The binder covered a mixed surface on a heme-degrading domain-containing protein from Microbacteriaceae. The target's N-terminus and a nearby helix offered a nonpolar patch rimmed by charged residues, and an adjoining strand and loop exposed backbone groups for hydrogen bonding. All structures and binding effects described here were predicted by computation, not measured in a laboratory.

Target sequence: MFTLDDIDAQLDELQFETFDQEAAYALGTLAAEIVRERELALAVQIVIGDHIVYKAALGGVEEQTTSWLRRKSNVAKREKTASLAVRLREEAAGNELEINDEFAVSGGSFPLIVGGEIIGTITGSGEPDVVDHDVVTSALRSYLAN

Starting minibinder, 87 residues: SLFEEAEKKLKKLKEAVDNGEDEVEVFIHFRKLMKAAIKAGQVSKENRDSPIMKLAKPTLEKAAKVLGVKNVDELIDMFFYLDDYPR

Predicted complex (target, then binder):
């Protein structure tokens, strides 16, 4: 479904000149619309640093998903790439996936890049991680096309 | 009925495959079929022989091809693997 090359292309494409709380609301709303249109059970969270600037839980997604949002975001911040890329790299290397109370190596978190610097993440959780990843990258592409 | 709900999901998956929808769209419809079939008692980790699964087989063969999975059994294995694991 996604190769590391696909994700590298997404990272190069899906960048911002500016990003603030108004942008986070617009981006989060686009992601929420995709979740509803696709009839998914998925939660969306946008952080700038550690500040939650958007959060929605949709489709009957379960409460446990809330901890996954933070832990996947932490992976994307630490590794400075999409959390799906980290999962793909670790699987290709034959490594056990890091999943603990602070980090969860699973797709669905994508860095918010402004001027080549990661300032936060958009994260989806509740579906298989390739679906979570596709929702957030589709929302990013839709936002940036406006 | 639960059986009729599974049939509706199968129809949606068939449409997605026949219309050439991308891998992620096909995967989403496949998962909805599996969830409906499980709820209808038509599939589990241990039993894949049922009226719904027999009806679905030609569509699932096409879905496996779209998703790059060897066969229907491996496609169903993938569903249960991902259903057990992280979101």
């Amino acid at each position: 479904m996604f190769t590391l090359d696909d994700i590298d292309a997404q990272l190069d494409e899906l960048q911002f000149e500016t990003f603030d709380q108004e942008a986070a609301y617009a981006l989060g709303t686009l992601a929420a619309e995709i979740v509803r249109e696709r009839e998914l059970a998925l939660a969306v969270q946008i952080v700038i640093g550690d500040h939650i600037v958007y959060k929605a839980a949709l489709g009957g997604v379960e409460e446990q998903t809330t901890s996954w949002l933070r832990r996947k975001s932490n992976v994307a911040k630490r590794e400075k790439t999409a959390s799906l890329a980290v999962r793909l790299r670790e699987e290709a290397a034959g490594n056990e996936l890091e999943i603990n109370d602070e980090f969860a190596v699973s797709g669905g978190s994508f860095p918010l890049i402004v001027g080549g610097e990661i300032i936060g993440t958009i994260t989806g959780s509740g579906e298989p991680d390739v679906v979570d990843h596709d929702v957030v990258t589709s929302a990013l592409r839709s936002y940036l096309a406006n | 009925s639960l059986f009729e709900e599974a049939e509706k999901k199968l129809k949606k998956l068939k449409e997605a495959v026949d219309n050439g929808e991308d891998e992620v769209e096909v995967f989403i419809h496949f998962r909805k079929l599996m969830k409906a079939a499980i709820k209808a008692g038509q599939v589990s980790k241990e039993n894949r022989d049922s009226p719904i699964m027999k009806l679905a087989k030609p569509t699932l063969e096409k879905a496996a091809k779209v998703l790059g999975v060897k066969n229907v059994d491996e496609l169903i294995d993938m569903f249960f693997y991902l259903d057990d694991y992280p979101r």

The binder's second helix laid Val24, Phe27 and Ile28 across target Met1, Phe2, Leu40, Pro128, Val130 and Val131, while its C-terminal loop reached target Trp68 and Ser125 through Pro128. Each trial altered the best design so far, the incumbent.

## Trial 1: L67V

With L67V, predicted target binding was enhanced, and the swap was kept. Both leucine and valine, in the binder's third helix, only grazed target Met1. Elsewhere, binder Val24 gained contact with target Met1, binder Tyr81 hydrogen-bonded to target Glu91, and binder Tyr85 met target Leu97, suggesting an indirect benefit.

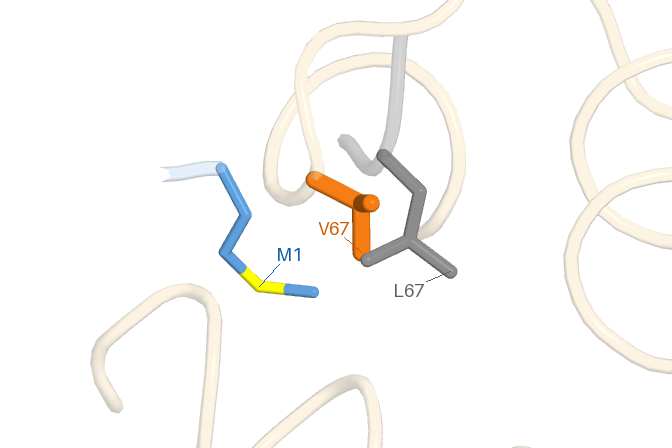
L67V beside target Met1, with the old side chain gray, the new one orange and target residues blue. Each close-up shows one of several predicted models, with close polar atoms joined by dashes; a bond that most other predictions lack is treated as absent in the text.

## Trial 2: V24W

V24W made the binder's modelled binding far worse. Tryptophan kept valine's contacts with target Met1, Phe2 and Asp134 and added Val130 and Val131, but binder Phe27 lost target Val131. Despite gains elsewhere, the bulky ring probably crowded a site suited to a small side chain.

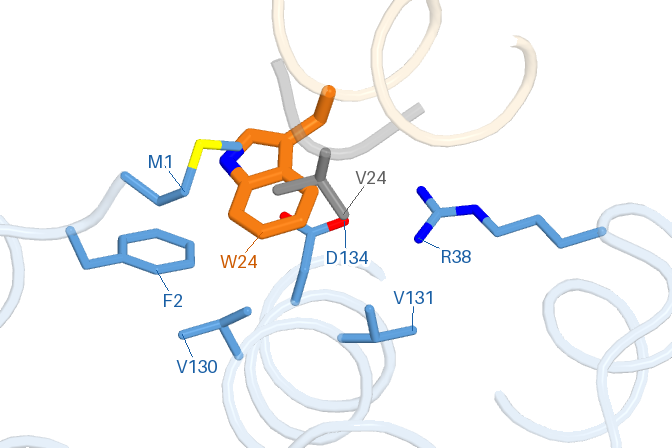
V24W among target Met1, Phe2, Val130, Val131 and Asp134.

## Trial 3: E23T

Introducing E23T gave looser predicted binding. Glutamate had rested against target Met1, whereas threonine only brushed Met1 and Val130. The binder shifted, and its Val24 and Phe27 lost target Met1. A beta-branched residue may have suited this helical position poorly.

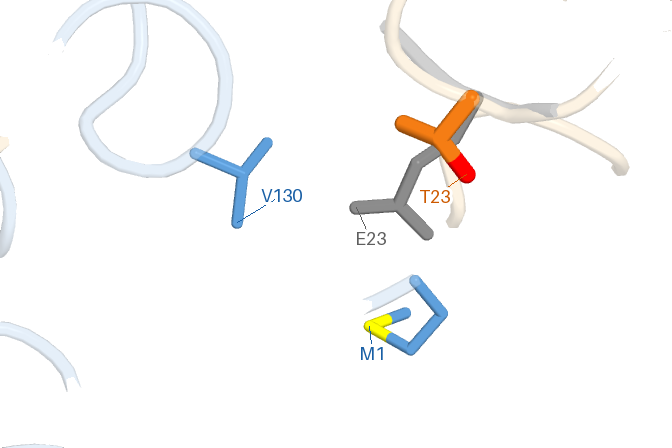
E23T near target Met1 and Val130, with the old binder laid onto the new pose.

## Trial 4: I28W

Against the incumbent, I28W was predicted to be far weaker. Isoleucine had nestled against target Leu40 and Val131; with tryptophan, the binder could not be placed reliably. The ring was probably too large for that space.

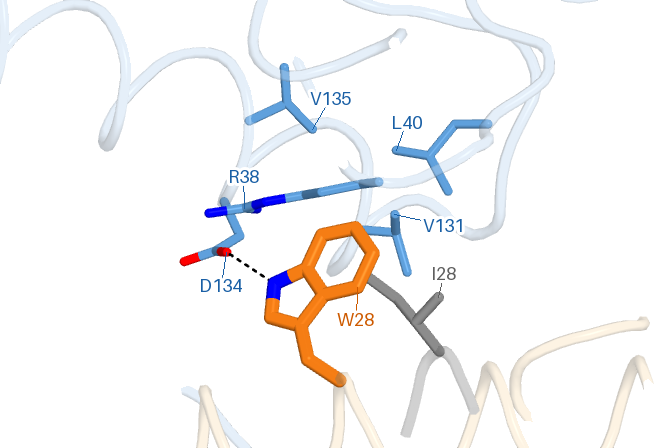
I28W with target Arg38, Leu40, Val131, Asp134 and Val135.

## Trial 5: L55K

With L55K, computed binding was roughly preserved, and the incumbent stayed. Neither side chain at this third-helix position touched the target consistently, and a new contact between binder Lys32 and target Glu39 brought no evident advantage.

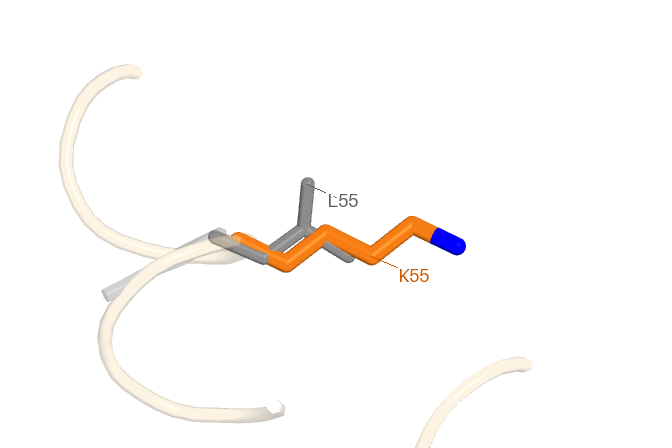
L55K, with no target residue close enough to be drawn.

## Trial 6: V24F

V24F made predicted binding far worse. Phenylalanine retained target Met1, Phe2 and Asp134 and reached Val130, but binder Arg31 lost its salt bridge to target Glu127. As with tryptophan, an aromatic ring here appeared to disturb neighboring interactions.

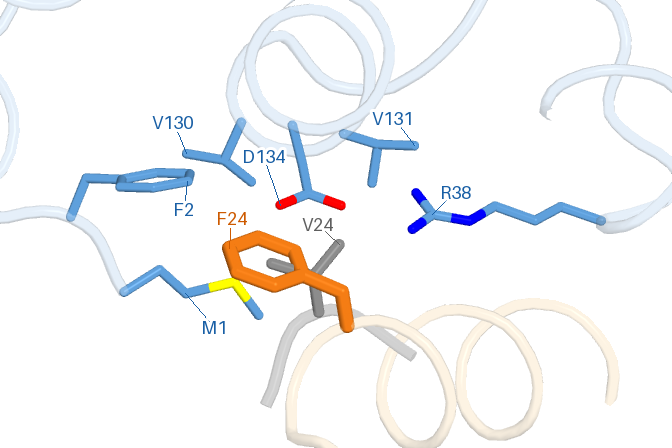
V24F among target Met1, Phe2, Val130 and Asp134.

## Trial 7: E25Q and F27A

Introducing E25Q and F27A gave far looser modelled binding, with no dependable placement of the binder. Binder Glu25 had only skimmed target Arg38, while binder Phe27 had covered target Met1, Pro128 and Val131. Losing that nonpolar cover was the likelier cause, although neither swap was tested alone.

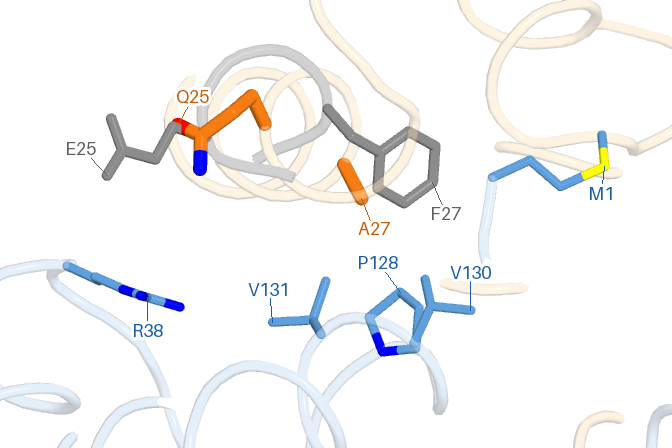
E25Q and F27A with target Met1, Arg38, Pro128, Val130 and Val131.

## Trial 8: K32E

Compared with the incumbent, K32E was computed to be weaker. Lysine had hydrogen-bonded to the backbone of target Arg38 and formed a salt bridge with target Glu39. Glutamate held neither, and its negative charge was presumably unwelcome beside Glu39.

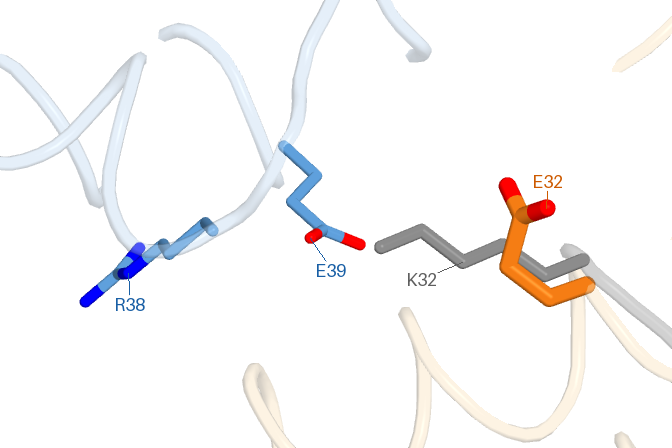
K32E beside target Arg38 and Glu39.

## Trial 9: I28V

With I28V, predicted binding was diminished. Valine still touched target Leu40 and Val131, so no lost partner explained the result. One carbon smaller, it may have filled the space less completely.

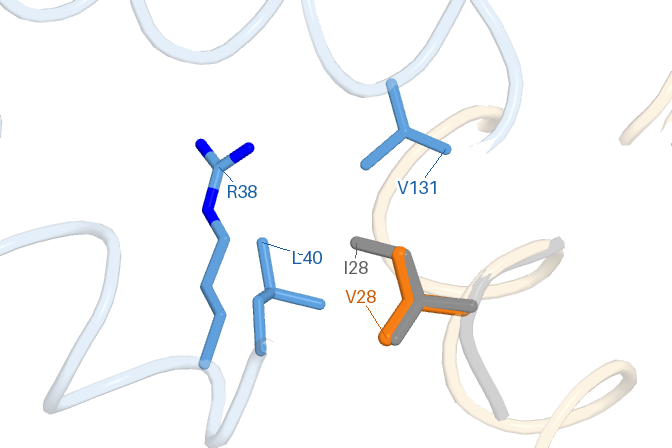
I28V with target Arg38, Leu40 and Val131.

## Trial 10: R87H

R87H made modelled binding better, and it joined L67V in the incumbent. The binder's last residue kept its backbone hydrogen bonds to target Lys72 and Ser125 and its bond to the Gly126 backbone. Histidine gave up arginine's bond to the target Glu127 backbone, but added a backbone-to-backbone bond with Gly126 and contact with Pro128. The compact ring seemed to fit this target loop more closely.

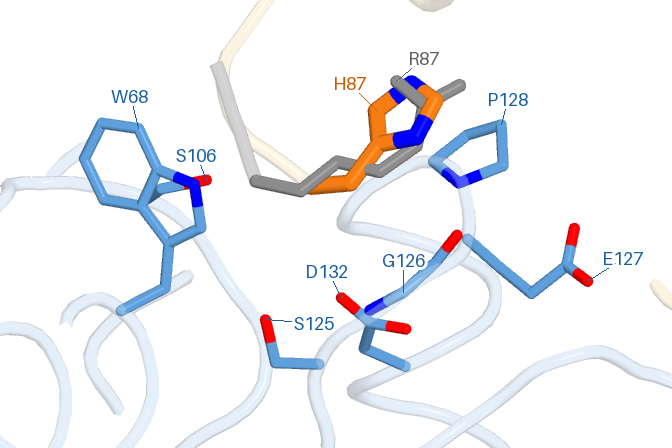
R87H along target Ser125, Gly126, Glu127 and Pro128.

## Trial 11: V24I and H87R

Introducing V24I and H87R led to looser predicted binding. Binder Ile24 added target Val130 to valine's partners, while the restored arginine lost the backbone-to-backbone bond with target Gly126. Undoing the previous swap could have accounted for the decline, leaving isoleucine's effect uncertain.

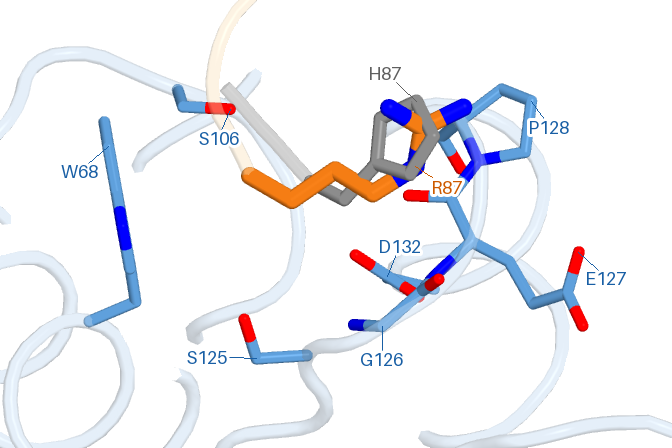
H87R along target Ser125, Gly126, Glu127 and Pro128.

## Trial 12: K32S and H87Y

Against the incumbent, K32S with H87Y was predicted to be far weaker. Serine lost lysine's links to target Arg38 and Glu39, and tyrosine lost histidine's hydrogen bonds to target Gly126 and its contact with Pro128. New salt bridges from binder Lys9 and Lys35 did not compensate. Either swap, or both, may have been responsible.

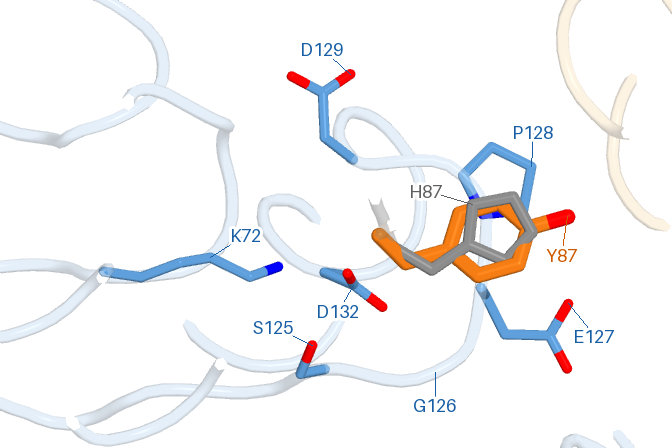
H87Y with target Lys72, Ser125, Gly126, Glu127 and Pro128.

## Trial 13: Y85S and H87R

With Y85S and H87R, computed binding was diminished. Binder Tyr85 had lain against target Arg87, Leu97 and Ser106 and hydrogen-bonded to the Val105 backbone; serine made no lasting contact. The binder's restored arginine lost the bonds to target Gly126 and the contact with Pro128, so the cost of removing tyrosine could not be separated.

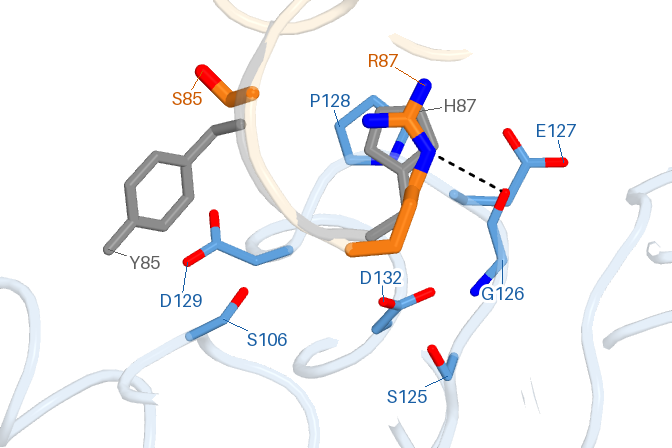
Y85S and H87R with target Ser106, Ser125, Gly126, Glu127 and Pro128.

## Trial 14: Y81H

Y81H made predicted binding worse. Tyrosine, in the binder's fourth helix, had hydrogen-bonded to target Glu91, which the shorter histidine apparently could not reach. The binder also shifted: its Phe27 left target Met1, and its Ile28 left target Leu40 and Val131.

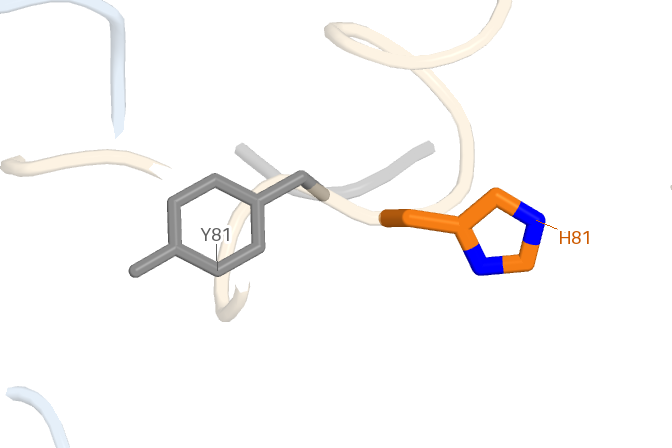
Y81H, with the old binder laid onto the new pose and no target residue close enough to be drawn.

## Trial 15: E46N

Introducing E46N left modelled binding about steady, and the swap was not kept. Neither residue in this binder loop made persistent target contact, which probably explained the indifference.

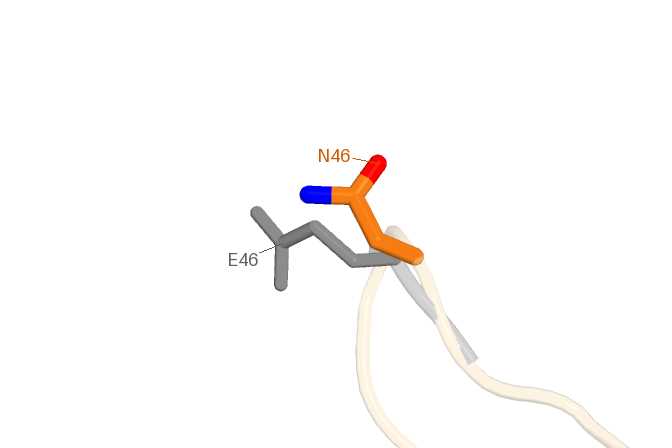
E46N, with no target residue near enough to be drawn.

## Trial 16: V24F and I28L

Relative to the incumbent, V24F with I28L was computed to be far weaker. Phenylalanine kept valine's partners, while leucine kept target Val131 but traded Leu40 for Arg38. Binder Phe27 lost target Pro128, and binder Lys32 and Tyr85 lost hydrogen bonds to the target backbone. V24F had been very costly alone, so leucine's share was unclear.

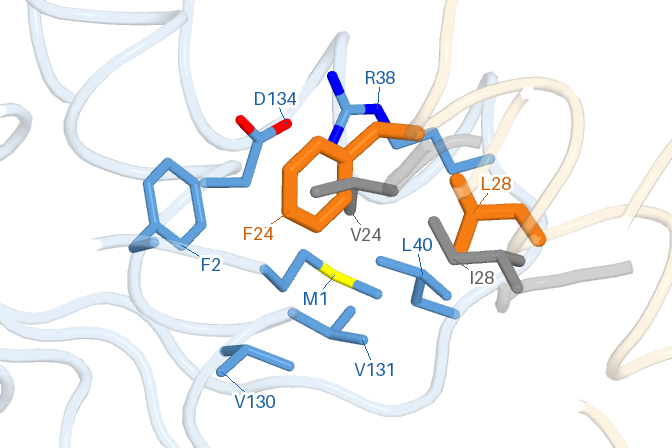
V24F and I28L with target Met1, Phe2, Arg38, Leu40, Val131 and Asp134.

## Trial 17: E23A and R31H

With E23A and R31H, predicted binding was enhanced, and both were kept. Alanine still touched target Met1; histidine stayed against target Pro128 but lacked arginine's salt bridge to Glu127. Binder Phe27 gained target Val130, and binder Tyr85 gained target Ile99. Alanine favors helices, unlike the threonine tried earlier, and may have helped seat this one, but neither swap could be credited alone.

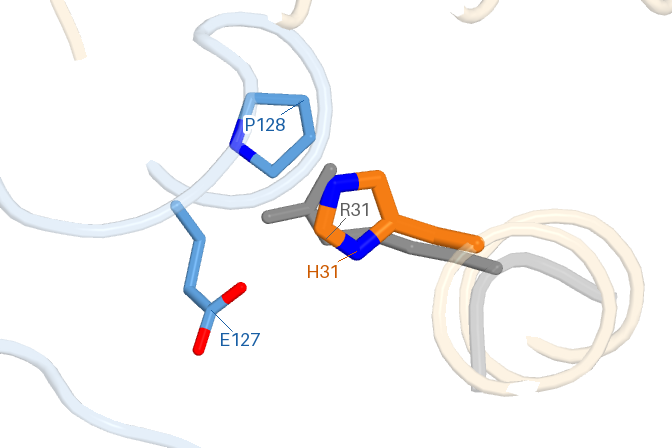
R31H beside target Glu127 and Pro128.

## The best design and the target's preferences

The best design carried E23A, R31H, L67V and R87H. It was predicted to bind far better than the start, with a confidently modelled interface.

Final sequence: SLFEEAEKKLKKLKEAVDNGEDAVEVFIHFHKLMKAAIKAGQVSKENRDSPIMKLAKPTLEKAAKVVGVKNVDELIDMFFYLDDYPH

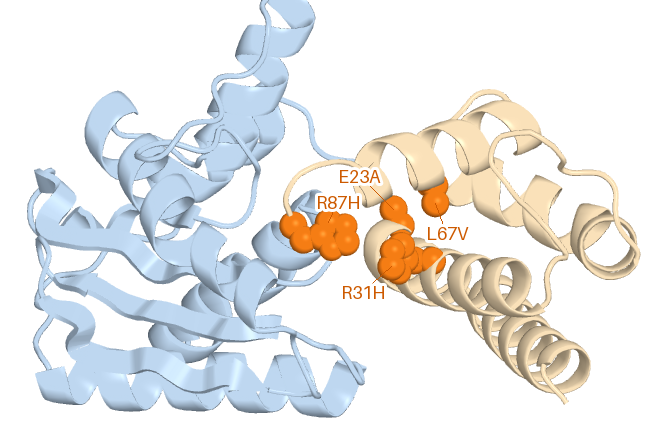
The whole final complex, with the target pale blue, the binder pale orange and side chains that differ from the start as orange spheres.

The predictions favored closely sized nonpolar side chains on the binder's second helix: small Val24 against target Phe2 and Asp134, Ile28 against target Val131, and probably aromatic Phe27 across target Met1, Pro128, Val130 and Val131. At the rim, they favored binder Lys32 beside target Arg38 and Glu39, and binder Ala23 and His31 as a pair. Valine at binder position 67 seemed to help indirectly.

Near the binder's C-terminus, they favored Tyr81 reaching target Glu91 and His87 hydrogen-bonding along target Ser125 and Gly126. Binder Tyr85 made broad contact around target Leu97, although its contribution was never isolated.

The binder changes to avoid, according to the predictions, were aromatic rings at 24, either tryptophan or the smaller valine at 28, threonine at 23, a negative charge at 32 and histidine at 81.